The starting design is a 66-residue helical minibinder set against a largely helical face of pyrimidine dimer DNA glycosylase.

Target sequence: MRMWMVNPRVMCRQHLLGEHVEIHMLIGAIGRGKSVRGYLEKGLLEVHSLYSRHEELVEEMKRRGYCHRSDVEEKWRTVEKLGAIDRKKSLEELAKRCPRCKRRISENRN

Starting design: MSIREELERLVEKGDVEAVVDFVVKHFGLSEDKRRQFLEMFDQFDDDFRQELMKKMSEIFNEYYEQ

Computed backbone of the complex, before any changes:
Amino acid sequence: MRMWMVNPRVMCRQHLLGEHVEIHMLIGAIGRGKSVRGYLEKGLLEVHSLYSRHEELVEEMKRRGYCHRSDVEEKWRTVEKLGAIDRKKSLEELAKRCPRCKRRISENRN
Amino acid sequence: MSIREELERLVEKGDVEAVVDFVVKHFGLSEDKRRQFLEMFDQFDDDFRQELMKKMSEIFNEYYEQ
Repeated sequence: MRMWMVNPRVMCRQHLLGEHVEIHMLIGAIGRGKSVRGYLEKGLLEVHSLYSRHEELVEEMKRRGYCHRSDVEEKWRTVEKLGAIDRKKSLEELAKRCPRCKRRISENRN
Repeated sequence: MSIREELERLVEKGDVEAVVDFVVKHFGLSEDKRRQFLEMFDQFDDDFRQELMKKMSEIFNEYYEQ
């Protein structure tokens, strides 16, 4: 599991939907008091950004015509800062692992 | 049996590997994603694994309700 935190428009369908489901799984784990320390230590989770990232993903899913009904509770809008994601490193890793995302990233440049 | 009904049946059995395999196959996900999901489920106790599988199933089924 991880948050990519890159521009959703550069994500292929599998990575876009994958991050969306993984955000719900991270929220579920944190809400149940389960440890997420491994994700925090690896720079894969930013707890205070879960709500806003979910909203960004949903907006792109709607733009593409993907079905969505799973909402995130409003209480996640204002949670304590915990974790940090290096968005530049995240974008580089996404392009390295996924040819579809790499192509979309290059097309998004002027 | 529909894709939704089959996935729900696998979740009810509590077979994490079968649920992950079904999702990976049906969504065309990579072996790296399969391994990541299995590792994620290994971190949690049985009760939470069951809840998490149910949530995953609900979200994946949403993607096909159009």

Every structure and binding outcome described here is computed, not measured.

The binder's third and fourth helices supply most of the interface. Its Phe37, Met40, Leu52 and Met56 gather around target Met25, while its Glu62 and Tyr63 form hydrogen bonds toward one end of the site. Salt bridges join binder Lys33, Asp45, Glu51 and Glu65 to target Glu22, Lys34, Arg32 and Arg69, respectively. Each round modifies the template, meaning the best design so far.

## Round 1: D45E

With D45E, predicted affinity falls. Binder Asp45 sits in a loop and pairs with target Lys34. Glutamate keeps the charge but adds a methylene group, which may suit that spacing less well. The variant cannot be placed reliably, so its contacts are unknown.

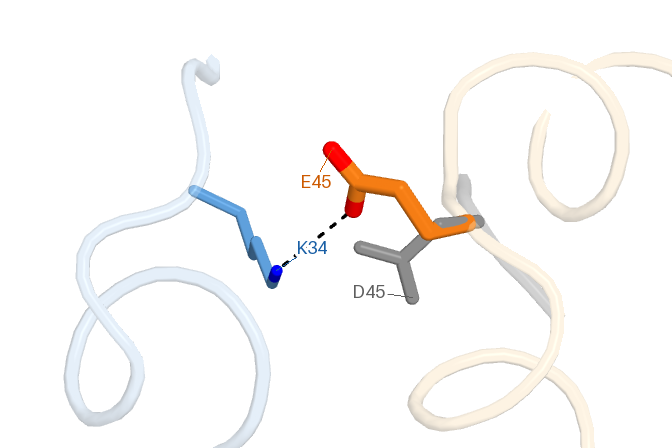
D45E beside target Lys34, with the old side chain gray, the new one orange and the target residue blue. Only one of the repeated predictions is pictured each time, with dashes for its possible hydrogen bonds; only those that persist from model to model count as bonds in the text.

## Round 2: Y63F

Y63F is expected to give a much weaker binder. On helix 4, Tyr63 rests against target Leu17, His20 and Met61, hydrogen bonding to His20 and the Leu17 backbone. Phenylalanine lacks the hydroxyl, and no dependable pose emerges, suggesting that this polar group helps anchor the helix.

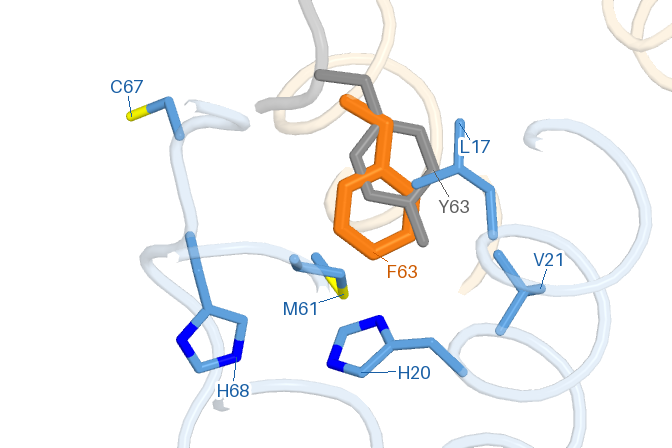
Y63F among target Leu17, His20, Met61 and their neighbors.

## Round 3: Q36G

Predicted affinity rises with Q36G, which enters the template. Gln36, on helix 3, only grazes target Glu22 and Arg97, and glycine makes little contact itself. However, binder Phe27, Lys33 and Phe37 gain packing against target Leu17, Glu22 and Met1, respectively. Removing the side chain may let these residues settle closer.

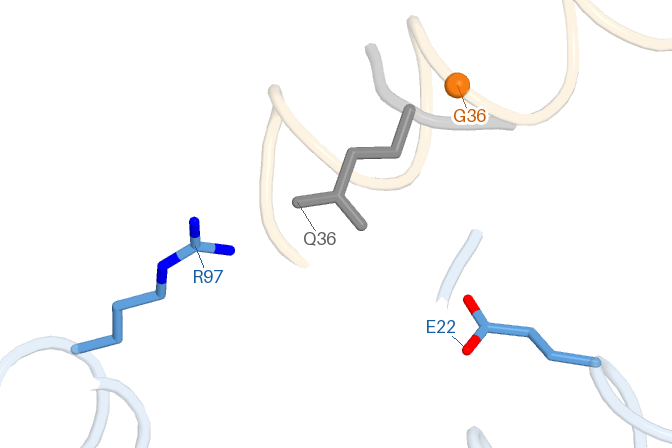
Q36G with target Glu22 and Arg97.

## Round 4: D32T+E62G

D32T+E62G lowers predicted affinity sharply. Binder Asp32 scarcely reaches the target, whereas Glu62 hydrogen bonds to target Ser70 and the Arg69 backbone. Losing that side chain is a plausible cause, but the substitutions are not separated and the variant's placement is uncertain.

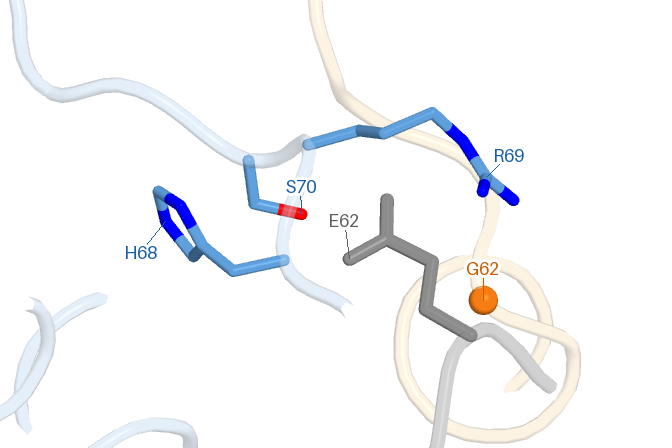
E62G laid onto the earlier design's pose, near target His68, Arg69 and Ser70.

## Round 5: E51Q

A large fall in predicted affinity follows E51Q. Glu51, on helix 4, forms a salt bridge with target Arg32. Glutamine is similar in size but neutral, so the charge probably matters, although there is no trustworthy pose in which to check this.

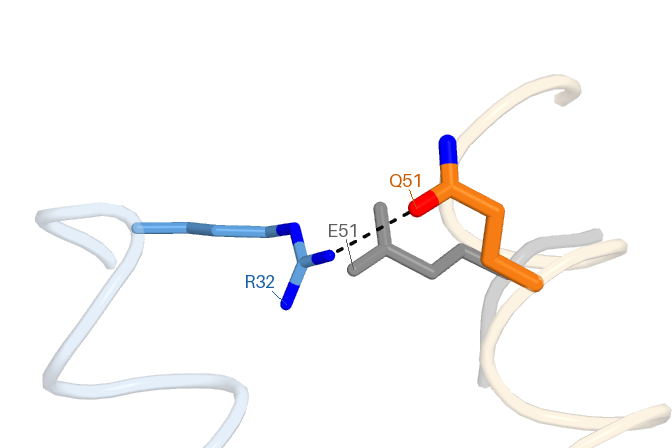
E51Q next to target Arg32.

## Round 6: E62Y

The E62Y variant is expected to bind far more weakly, and its position on the target is unresolved. A bulky ring replaces the carboxylate that meets target Arg69 and Ser70. As with glycine, the result is consistent with this target loop preferring an acidic hydrogen-bond acceptor.

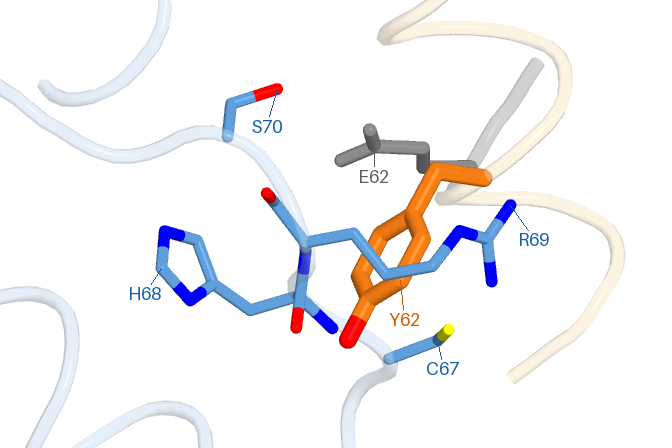
E62Y superimposed on the earlier design's pose, with target Cys67 through Ser70.

## Round 7: L29F

L29F raises predicted affinity greatly and joins Q36G in the template. In a binder loop, Leu29 only brushes target Gln14, but phenylalanine packs against both Gln14 and Gly18. A helical glycine leaves an open surface that a flat ring could cover well. Binder Phe27 also gains a backbone hydrogen bond to target Gln14, although both Phe27 and binder Lys33 lose some packing.

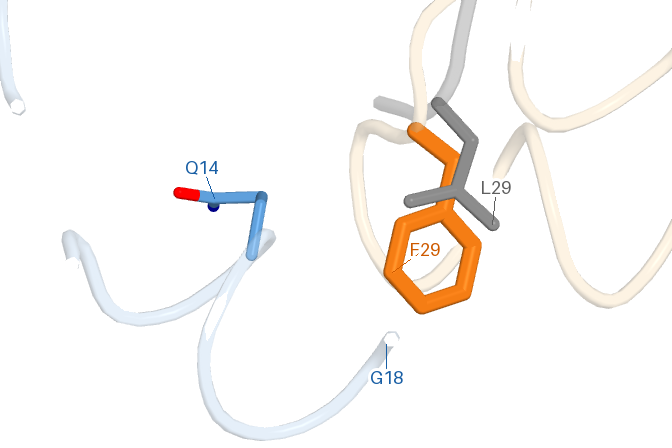
L29F with target Gln14 and Gly18.

## Round 8: G28R

G28R makes for a weaker predicted binder. Both glycine and arginine have only marginal contact with target Gln14, and binder Phe27 regains packing against target Leu17, so the contacts do not explain the fall. The binder loop may need glycine's backbone freedom.

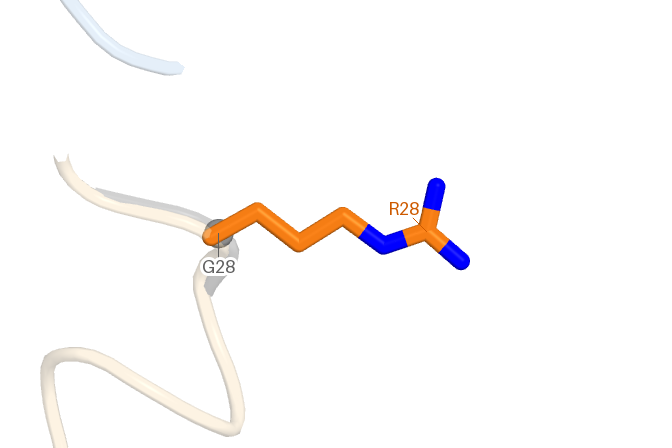
The G28R substitution in close-up.

## Round 9: F37L

Predicted affinity falls steeply with F37L. From helix 3, Phe37 spans target Met1, Val21, Glu22 and Met25, of which leucine retains only Met25. Hydrophobic character alone seems insufficient without the ring's reach.

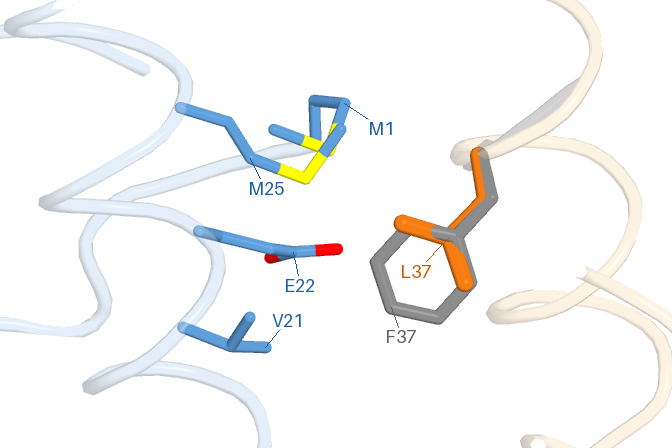
F37L amid target Met1, Val21, Glu22 and Met25.

## Round 10: M40F

M40F is expected to give a stronger binder and is carried forward. Met40, on helix 3, contacts target Met1, Met25 and Leu26; phenylalanine keeps these and adds Ala29 and Tyr39. The broader coverage apparently helps outweigh losses nearby, where binder Phe37 and Phe41 stop packing against target Met25 and binder Asp45 loses its salt bridge.

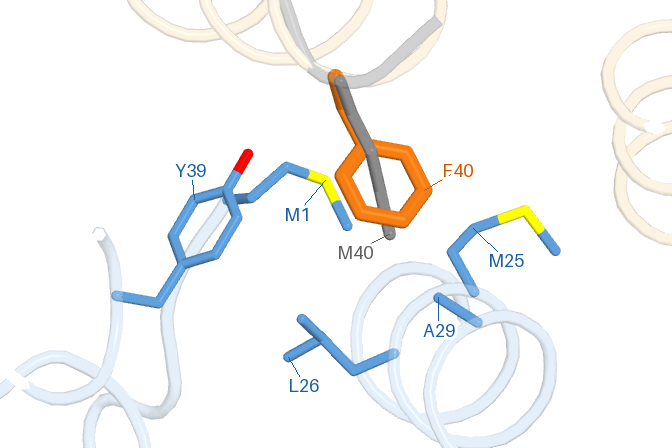
M40F with target Met1, Met25, Leu26, Ala29 and Tyr39.

## Round 11: Q43R+F44E

With Q43R+F44E, predicted affinity drops substantially. Binder Arg43 keeps glutamine's hydrogen bond to target Tyr39 and adds one to the Ser35 backbone, while binder Glu44 lies against target Lys34, as Phe44 does. These contacts do not account for the drop. Exchanging an aromatic ring for a charge may be costly, but neither substitution is isolated.

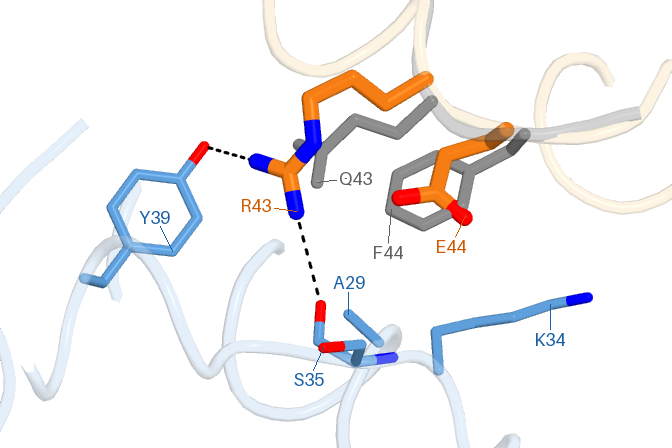
Q43R+F44E near target Ala29, Lys34, Ser35 and Tyr39.

## Round 12: Q43E

Q43E leaves predicted affinity about level, and the template stands. On helix 3, glutamate loses the hydrogen bond from Gln43 to target Tyr39, while packing around target Met25 rearranges. The bond either contributes little or is offset by that rearrangement.

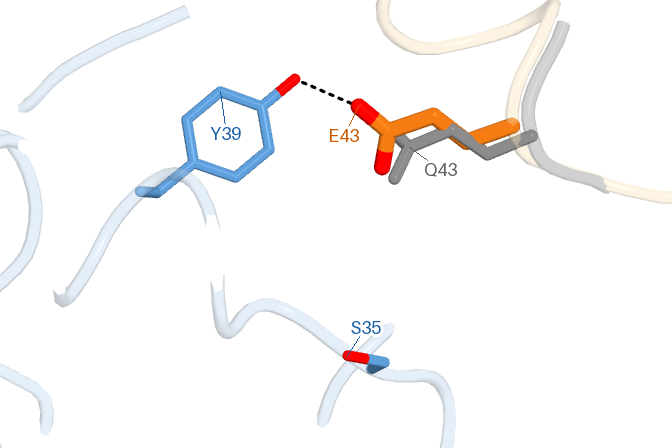
Q43E beside target Ser35 and Tyr39.

## Round 13: L52N+I59V

L52N+I59V is expected to bind about as well as the template and is not adopted. On helix 4, Asn52 preserves leucine's contact with target Met25 and adds a hydrogen bond to its backbone. Binder Val59, like isoleucine, meets target Val21 and His24. The retained packing may explain the tolerance, though opposing effects could also cancel.

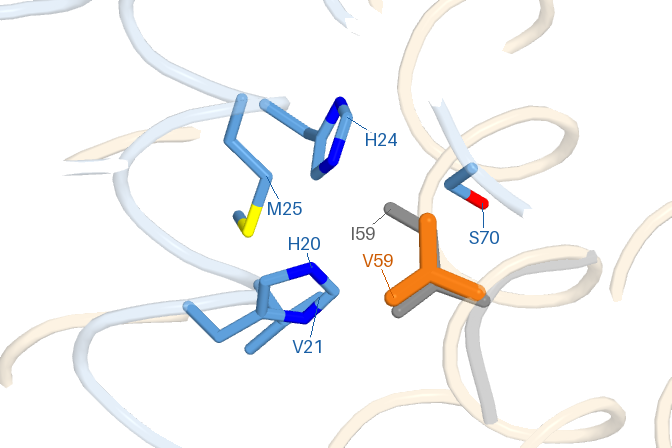
I59V with target Val21, His24 and surrounding residues.

## Round 14: E62D+E65S

Predicted affinity rises with E62D+E65S, and both enter the template. The shorter binder Asp62 keeps hydrogen bonds to target Ser70 and the Arg69 backbone, fitting the inferred preference for an acid. Binder Ser65 gives up glutamate's salt bridge to target Arg69. Farther away, binder Phe27 gains a backbone hydrogen bond to target Arg13, and binder Phe29 trades target Gln14 for Leu17. Neither substitution can be credited alone.

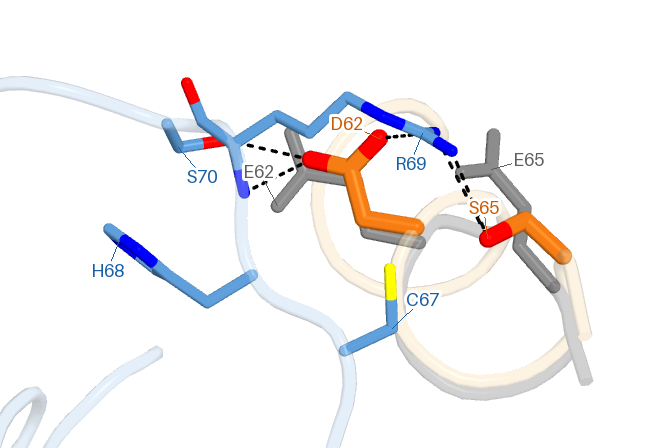
E62D+E65S alongside target Cys67, His68, Arg69 and Ser70.

## Round 15: F27Y

F27Y is expected to weaken binding. On helix 2, either ring lies against target Leu17, but with tyrosine the backbone hydrogen bond moves from target Arg13 to Gln14. Binder Phe29 and Met56 lose contact with target Leu17 and Val21, respectively. Other contacts form, so a disturbed fit is only a tentative explanation.

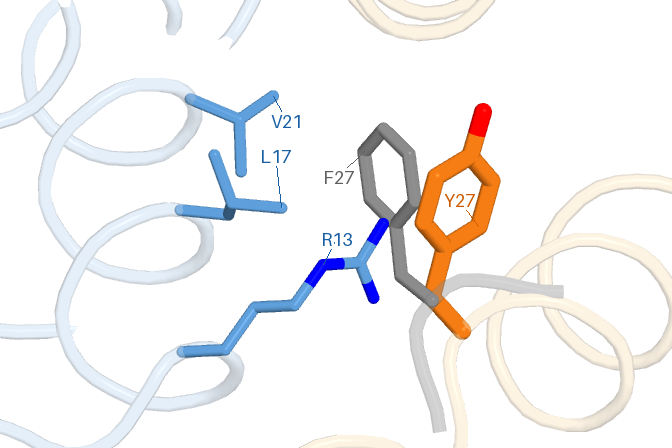
F27Y near target Arg13, Leu17 and Val21.

## Round 16: F40L

F40L brings a large fall in predicted affinity. Binder Phe40 covers target Met1, Met25, Ala29 and Tyr39, whereas leucine reaches only Met1. The binder shifts, and its Phe27 loses the hydrogen bond to target Arg13. Together with M40F, this suggests that the site rewards a broad aromatic side chain.

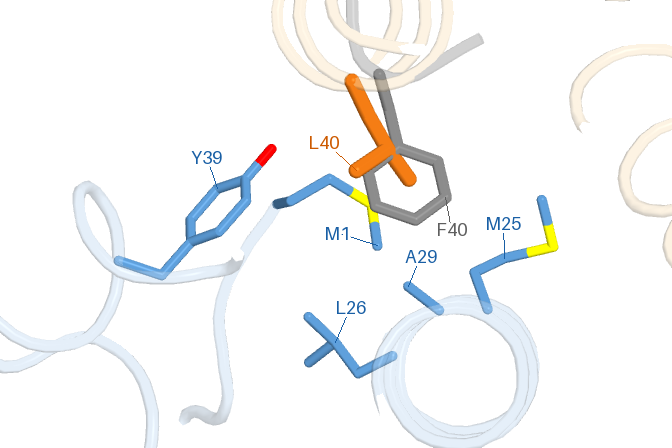
F40L with target Met1, Met25, Leu26, Ala29 and Tyr39.

## The resulting design

The best design is the template from round 14, carrying L29F+Q36G+M40F+E62D+E65S. It is expected to be a much stronger binder than the starting design, and its interface is modelled with confidence.

Final sequence: MSIREELERLVEKGDVEAVVDFVVKHFGFSEDKRRGFLEFFDQFDDDFRQELMKKMSEIFNDYYSQ

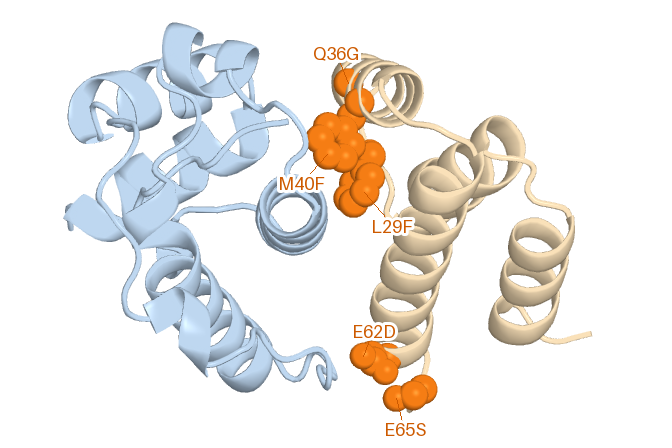
The whole final complex, with the target pale blue, the binder pale orange and side chains that differ from the start as orange spheres.

Against this target, the predictions favor aromatic coverage of the helical face: binder Phe29 over target Leu17 and Gly18, binder Phe37 against target Met1, Val21 and Glu22, and binder Phe40 reaching target Met25, Ala29 and Tyr39. Binder Phe48 and Met56 extend the packing but are untested. Glycine is preferred to the alternatives tried at binder positions 28 and 36.

Around this core, they favor an acid at binder position 51 for target Arg32, an acid at 62 for target Arg69 and Ser70, and tyrosine at 63, which hydrogen bonds to target Arg13 in the final model. Q43E and L52N+I59V appear tolerated, and the salt bridge from binder position 65 seems dispensable alongside E62D.

The predictions argue most strongly against leucine at binder positions 37 or 40, loss of the acids at 51 or 62, removal of the hydroxyl at 63, and the pair Q43R+F44E. They also disfavor D45E and F27Y, showing that even conservative substitutions can lower predicted affinity.